Designing an antibody against an AsnC/Lrp ligand-binding domain protein

The target is a protein containing the ligand-binding domain of the AsnC/Lrp transcription regulators. The site spans two helical stretches, a strand and neighboring loops.

Target sequence: MAANAYVLVNIEPAMTREVVDRLNSISGAAVREVLGPYDAVVELEAGTVEDITEIMRHRIRPINGVTNTVTCLWFTNSV

Starting antibody Fv: VH: QVQLQQPGAEVVKPGASVRLSCKASGYTFTRYFINWVKQRPGQGLEWIGNIYAGDGKTNHNEKFKSKATLTADTSSSTAYMQLSSLTSDDSAVYYCARNTYWQPYFDYWGQGTTLTVSS VL: DVQMTQSPASLSVSVGETVTITCRASENLYGVLAWYQQKQGKSPQLLVYAASELAAGVPSRFSGSGSGTQYSLKINSLQSEDFGSYYCQHEYKNRWTFGSGTKLEIK

Here is the predicted structure of the unmutated complex.
Amino acid sequence: MAANAYVLVNIEPAMTREVVDRLNSISGAAVREVLGPYDAVVELEAGTVEDITEIMRHRIRPINGVTNTVTCLWFTNSV
Amino acid sequence: QVQLQQPGAEVVKPGASVRLSCKASGYTFTRYFINWVKQRPGQGLEWIGNIYAGDGKTNHNEKFKSKATLTADTSSSTAYMQLSSLTSDDSAVYYCARNTYWQPYFDYWGQGTTLTVSS
Amino acid sequence: DVQMTQSPASLSVSVGETVTITCRASENLYGVLAWYQQKQGKSPQLLVYAASELAAGVPSRFSGSGSGTQYSLKINSLQSEDFGSYYCQHEYKNRWTFGSGTKLEIK
Repeated sequence: MAANAYVLVNIEPAMTREVVDRLNSISGAAVREVLGPYDAVVELEAGTVEDITEIMRHRIRPINGVTNTVTCLWFTNSV
Repeated sequence: QVQLQQPGAEVVKPGASVRLSCKASGYTFTRYFINWVKQRPGQGLEWIGNIYAGDGKTNHNEKFKSKATLTADTSSSTAYMQLSSLTSDDSAVYYCARNTYWQPYFDYWGQGTTLTVSS
Repeated sequence: DVQMTQSPASLSVSVGETVTITCRASENLYGVLAWYQQKQGKSPQLLVYAASELAAGVPSRFSGSGSGTQYSLKINSLQSEDFGSYYCQHEYKNRWTFGSGTKLEIK
């Protein structure tokens, strides 16, 4: 396994269910609604860091109702 | 230019196994899934499963999980599908096709291998 | 498992006519739908992705539309090279499903 991220997502208030459903449909994604400064956290797994970037551009950010994202790449202590 | 090359035909006997190949060129093989698709004569398309060439992880249509074994050889940029315990129901054209982690579609396909299972 | 039924299953039309093919799904596809063209004796080729985006090199007489459980492929001013079979496709968590197919024949 090569690349992992947590993606913190803010969602237009009236669109939470639709956006969460769309995020959950993405291969390699697991989504939880959360309380706090963000509305959802997406755990994302892909082959490379570049794949994470492309998922953000093509699958996540284009979703109507996604207002902001922060991508937090994470690594195990040895790669 | 992206190419997925498959042998045109294979003829095998019932009960045997066969290994179909899909040789990739013109792109970084280890960054793509290779998907396998079955099409019986005059019938539609049926997804069998895929493999991520970068790590060898596979996913299967449950219907084919015991029938098809998927592997990839990164040194030759070749994906393989082994079909076991062949019957006449396995006679079909088998395509390989690629996608990336972010593409929910197949942008390039092989030409297909026609498998004939006959005594 | 998502089931997708295309209609019509087959259609006879003349060059120059406009054709609409539909794909109905058993559950919401969220716009994750592709269309493929398969000419006789050849492999499928991508026409449309994301329900409405034309793949590179695809003529503008093709258009995709739809949402939810119903999607359509429209072919305006049908050309002789457009005859063949058409398939819709959906992906959900790296599991792939094809529609039942539509065969487009020359009248």

All structures and binding effects described here are computed, not measured. Antibody residues carry H: or L: for the heavy or light chain, target residues have no prefix, and numbering is sequential along each chain. Each design is made from the running best, initially the starting antibody.

What does H:D55->I/H:Y101->G do, when the aspartate has no stable target contact and the CDR-H3 tyrosine lies against A46, G47 and D51? The modelled interface deteriorates sharply, and the mutations are dropped. No reliable pose emerges. Losing the ring over this strand and loop is the likelier cause, though the two changes are not separated.

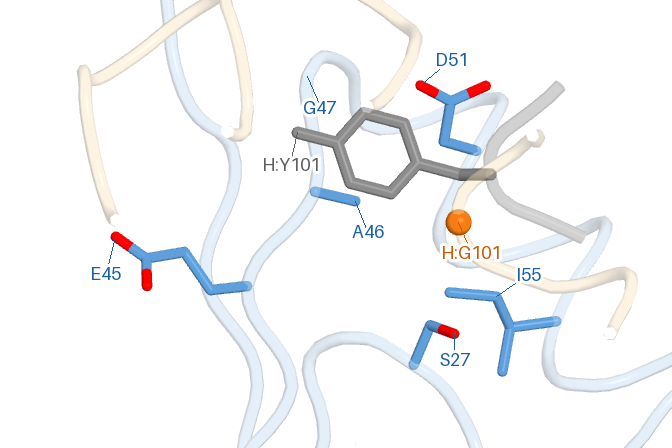
H:Y101->G near A46, G47 and D51, with the old side chain in gray, the new residue in orange and target residues in blue. The close-ups each come from a single predicted structure, whose polar contacts are dashed; some don't hold up in repeat predictions, and the text doesn't count them.

How does H:Y101->W/H:P104->I/L:Y92->G fare, replacing that same tyrosine, a proline against R59 and a CDR-L3 tyrosine against S25? Predicted affinity is higher, and this becomes the running best. Both heavy-chain positions keep their partners, L:G92 only grazes S25 and S27, and S27 gains hydrogen bonds from L:E91 and the L:N94 backbone. A broader ring or a more flexible CDR-L3 could be responsible.

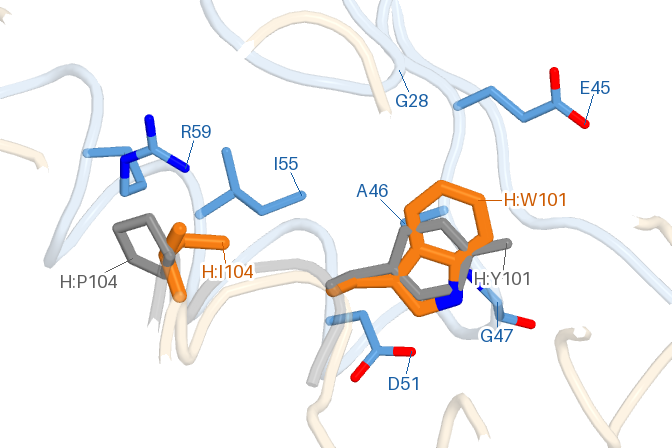
H:Y101->W and H:P104->I with A46, G47, D51 and R59.

H:D55 now brushes M1, L:Y30 in CDR-L1 rests on D21 and R22, and L:E91 hydrogen-bonds to S27. What follows from H:D55->N/L:Y30->V/L:E91->L? The combination is predicted to be very damaging and is discarded. Valine touches only D21, the other two new residues make no lasting contact, and a salt bridge from H:K57 to E45 disappears. Reduced packing and lost polar bonds may both matter.

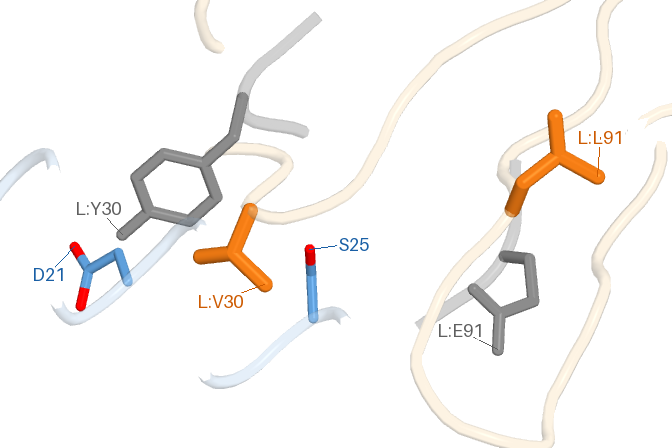
L:Y30->V and L:E91->L near D21 and S25, with the old binder laid onto the new pose.

What about H:F106->L/L:N94->Y, where the CDR-H3 phenylalanine has no steady target partner and the CDR-L3 asparagine bonds to S27 through its backbone? The modelled interface improves, and both mutations carry forward. L:Y94 keeps that bond, lies against S27 and G28, and hydrogen-bonds to the G28 backbone. Glycine probably leaves room for a ring to approach, although H:L106, still without stable contact, could help indirectly.

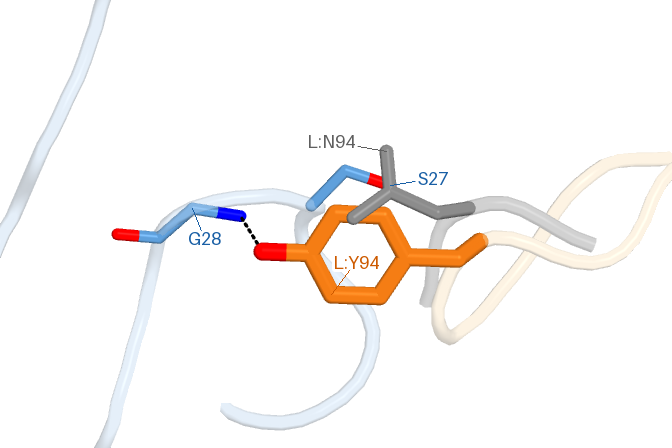
L:N94->Y beside S27 and G28.

In CDR-L3, L:E91 bonds to S27 and L:K93 pairs backbone to backbone with S25. What is the effect of L:E91->N/L:K93->S? It is predicted to weaken binding greatly, so the running best stands. There is no dependable pose to inspect. Asparagine may be too short to reach S27, while serine could keep a backbone bond but might alter the loop's shape.

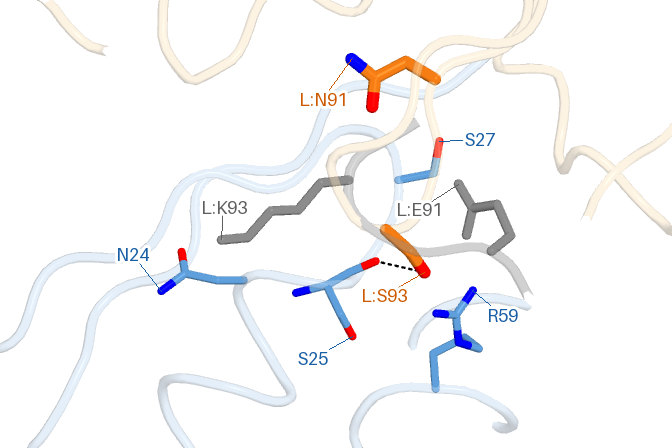
L:E91->N and L:K93->S with N24, S25, S27 and R59.

H:W101 covers E45, A46, G47 and D51, while L:Y94 engages S27 and G28. What happens when H:W101->Y/L:Y94->N restores their starting residues? Predicted affinity is much lower, and neither is kept. H:Y101 touches only A46, and L:N94 retains just its backbone bond to S27. The smaller side chains seem to cover both patches less well.

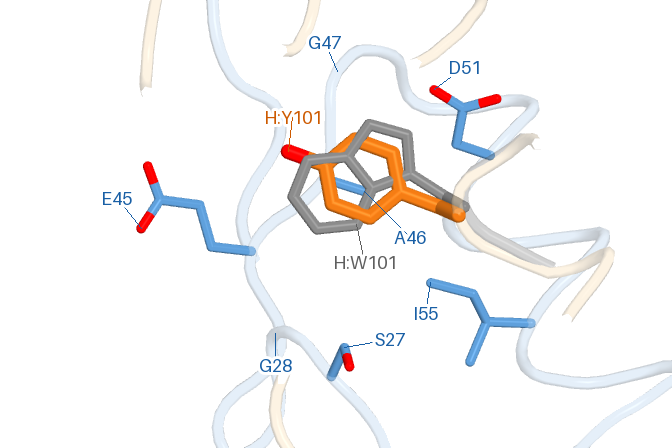
H:W101->Y near E45, A46, G47 and D51.

How does H:W102->N/L:Y30->Q turn out, given that the CDR-H3 tryptophan sits on E54, I55 and H58, and the tyrosine meets R22 through packing and a backbone hydrogen bond? The pair is computed to be highly unfavorable and is set aside. The antibody cannot be placed with confidence. Small amides are plausibly poor substitutes for broad rings against these helices, but their separate costs are unknown.

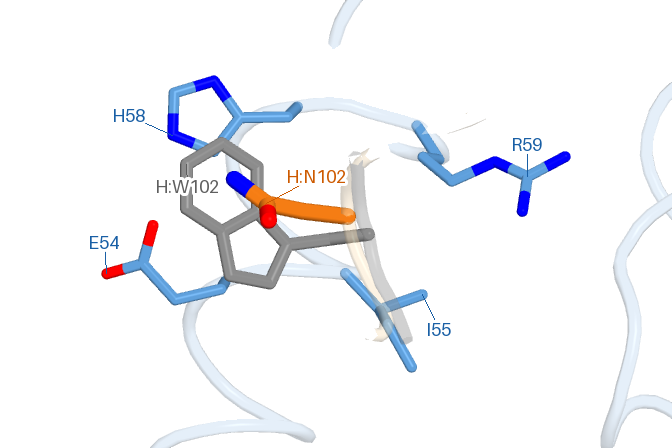
H:W102->N with E54, I55, H58 and R59.

H:Y52 in CDR-H2 leans on G47, and L:Y30 on R22. What does H:Y52->A/L:Y30->V bring? The modelled interface deteriorates markedly, leaving the running best unchanged. Valine preserves the R22 contacts, but alanine loses G47 and L:Y94 loses its backbone bond to S27. New packing of H:W101 on I55 and H:W102 on D51 apparently cannot make up for the missing rings.

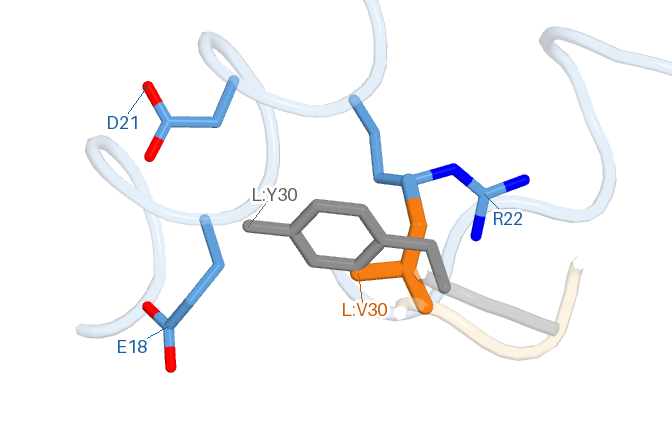
L:Y30->V beside E18, D21 and R22.

What comes of H:Y52->M/H:W101->I, which puts nonaromatic hydrophobic residues in place of the rings on G47 and on E45, A46, G47 and D51, respectively? Binding is predicted to weaken severely, and the design is dropped. No trustworthy pose is found. This patch may need flat surfaces as well as hydrophobicity.

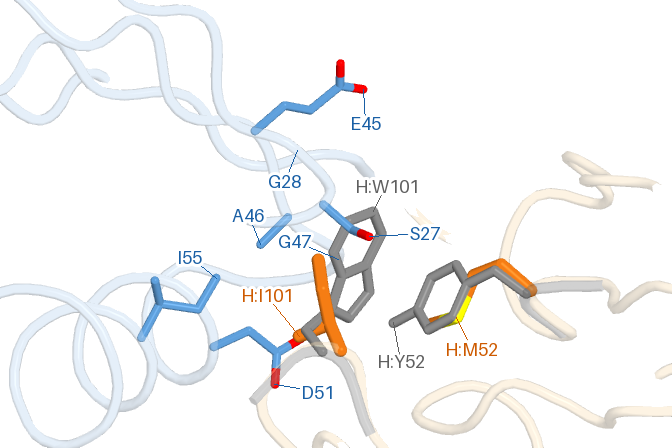
H:Y52->M and H:W101->I near A46, G47 and D51, with the variant laid onto the earlier pose.

H:R31 in CDR-H1 touches T48 and forms salt bridges with E50 and D51, H:W101 covers the patch around G47, and L:K93 bonds to the S25 backbone. How does H:R31->N/H:W101->I/L:K93->T compare? Its predicted affinity is far lower, so it is not kept. With no reliable pose, the cause is uncertain, but it removes both a charge facing two acids and a large ring.

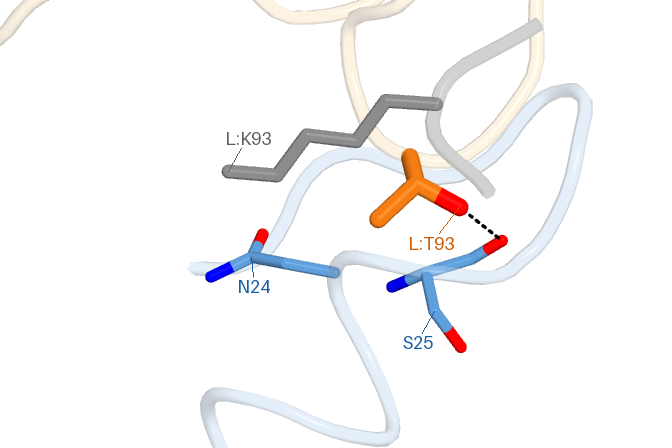
L:K93->T next to N24 and S25.

H:I104 in CDR-H3 rests against R59. What does the lone reversion H:I104->P do? It is predicted to be advantageous and gives the new running best. Proline also rests against R59, so the contacts do not explain the gain, though it may stiffen the loop. The earlier triple mutation probably owed its benefit to the other two changes.

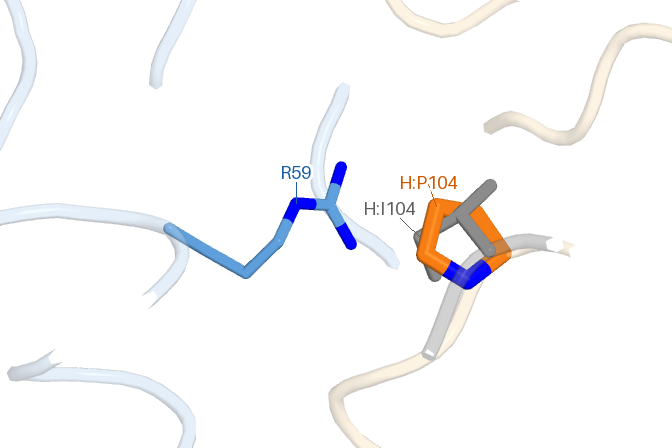
H:I104->P beside R59.

H:Y52 contacts G47, L:Y30 now spans D21, R22 and S25, and L:Y94 bonds to E45 as well as S27 and G28. What results from H:Y52->S/L:Y30->W/L:Y94->T? The set is computed to be strongly unfavorable and is discarded. Tryptophan covers E18, D21 and R22, but serine and threonine lose their hold. L:E91 trades its S27 bond for an R59 salt bridge, the L:K93 bond to S25 vanishes, and H:D55 nears the like-charged E45. Losing two anchors may let the interface shift.

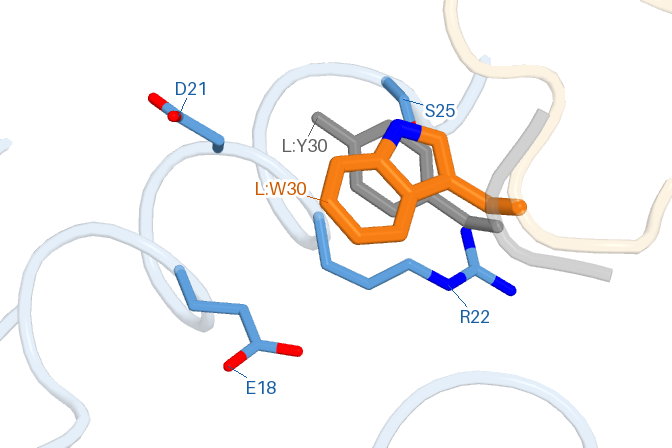
L:Y30->W with E18, D21, R22 and S25.

What if L:Y30->F removes only the hydroxyl from the ring on D21, R22 and S25? Predicted affinity is lower, and tyrosine stays. Phenylalanine touches the same residues, so the contacts offer no explanation. The hydroxyl may simply suit these polar surroundings better.

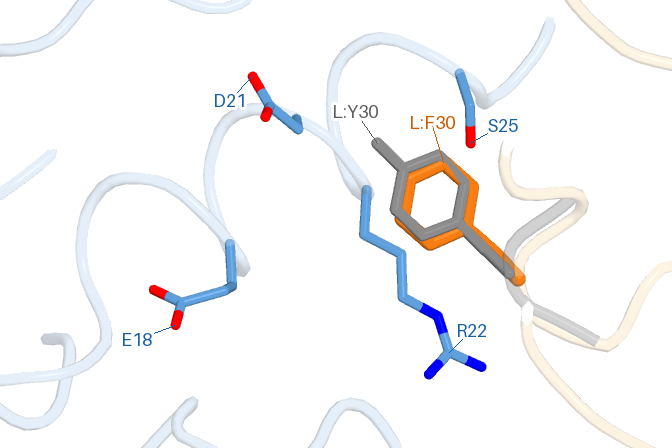
L:Y30->F with E18, D21, R22 and S25.

How does H:Y52->F/L:Y94->P fare, changing one tyrosine on G47 and another bonded to S27, G28 and E45? The modelled interface deteriorates greatly, and the running best stands. Phenylalanine still meets G47, but proline makes no stable contact, and L:K93 loses its backbone bonds to S25 and S27 while gaining a bond to A29. Proline lacks a backbone NH and may distort CDR-L3, though the lost H:Y52 hydroxyl could also count.

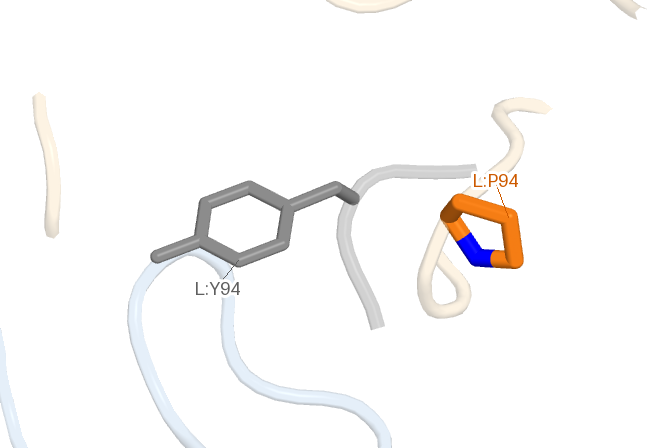
L:Y94->P, with the old binder laid onto the new pose and no target residue close enough to draw.

H:W101 lies over A46, G47 and D51. What does H:W101->Y do alone? It is predicted to weaken binding, so tryptophan remains. Tyrosine reaches the same residues, so the contacts leave the reason open, but the larger indole probably covers them more fully.

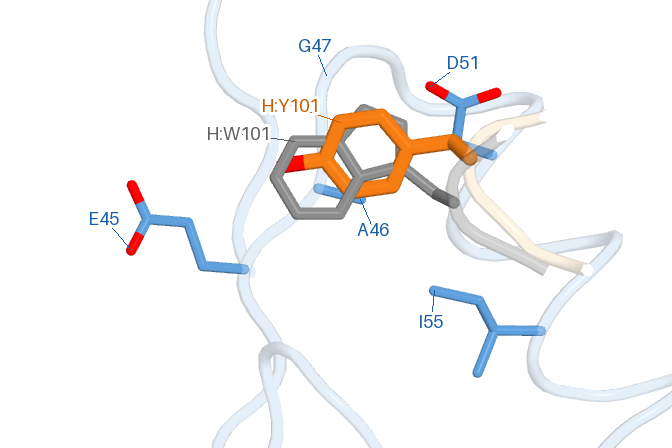
H:W101->Y with E45, A46, G47, D51 and I55.

What happens with H:Y52->V/H:W101->R/L:Y30->M, which replaces both rings around G47 and the one on D21, R22 and S25? The mutations are predicted to be severely damaging and are dropped. No convincing pose forms. Any attraction between arginine and the nearby acids seems too small to offset the lost aromatic packing.

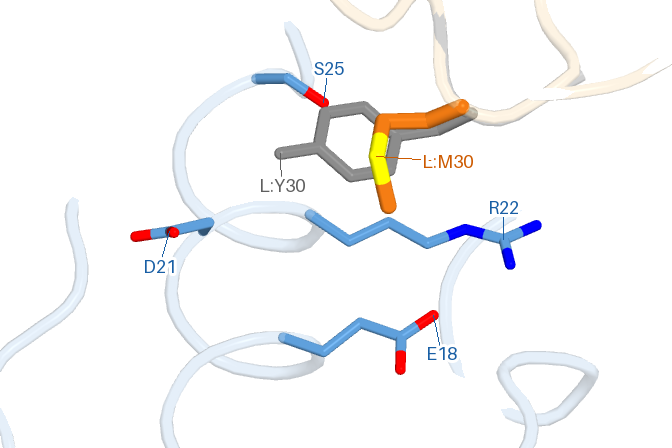
L:Y30->M near D21, R22 and S25, with the variant laid onto the earlier pose.

The best design overall carries H:Y101->W/H:F106->L/L:Y92->G/L:N94->Y, with H:P104 restored. Its interface is confidently modelled, and its predicted affinity is much higher than that of the starting antibody.

Final sequence: VH: QVQLQQPGAEVVKPGASVRLSCKASGYTFTRYFINWVKQRPGQGLEWIGNIYAGDGKTNHNEKFKSKATLTADTSSSTAYMQLSSLTSDDSAVYYCARNTWWQPYLDYWGQGTTLTVSS VL: DVQMTQSPASLSVSVGETVTITCRASENLYGVLAWYQQKQGKSPQLLVYAASELAAGVPSRFSGSGSGTQYSLKINSLQSEDFGSYYCQHEGKYRWTFGSGTKLEIK

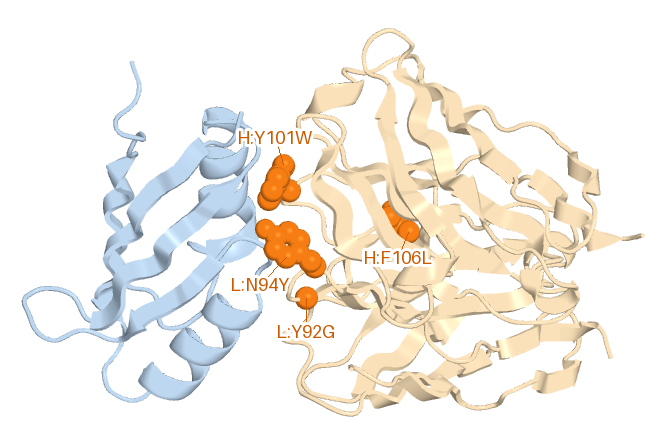
The final complex, with the target in pale blue, the binder in pale orange and side chains that differ from the start as orange spheres.

The predictions favor aromatic rings against the target's small residues: tryptophan rather than tyrosine at H:101 over A46, G47 and D51, tyrosine at H:52 on G47, and tyrosine at L:94, packing and hydrogen-bonding around S27, G28 and E45. On the helices, they favor tyrosine over phenylalanine at L:30 and proline over isoleucine at H:104. The modelled interface also rests on H:W102 along E54, I55 and H58, the positive H:R31 facing E50 and D51, and hydrogen bonds from L:E91 to S27 and from the L:K93 backbone to S25 and S27. Only the preferences at H:101, H:104 and L:30 come from single mutations, so the others are less certain. The predictions argue against trading the contact rings for small, aliphatic or flexible side chains, and against CDR-L3 changes that disrupt its hydrogen bonds to the target.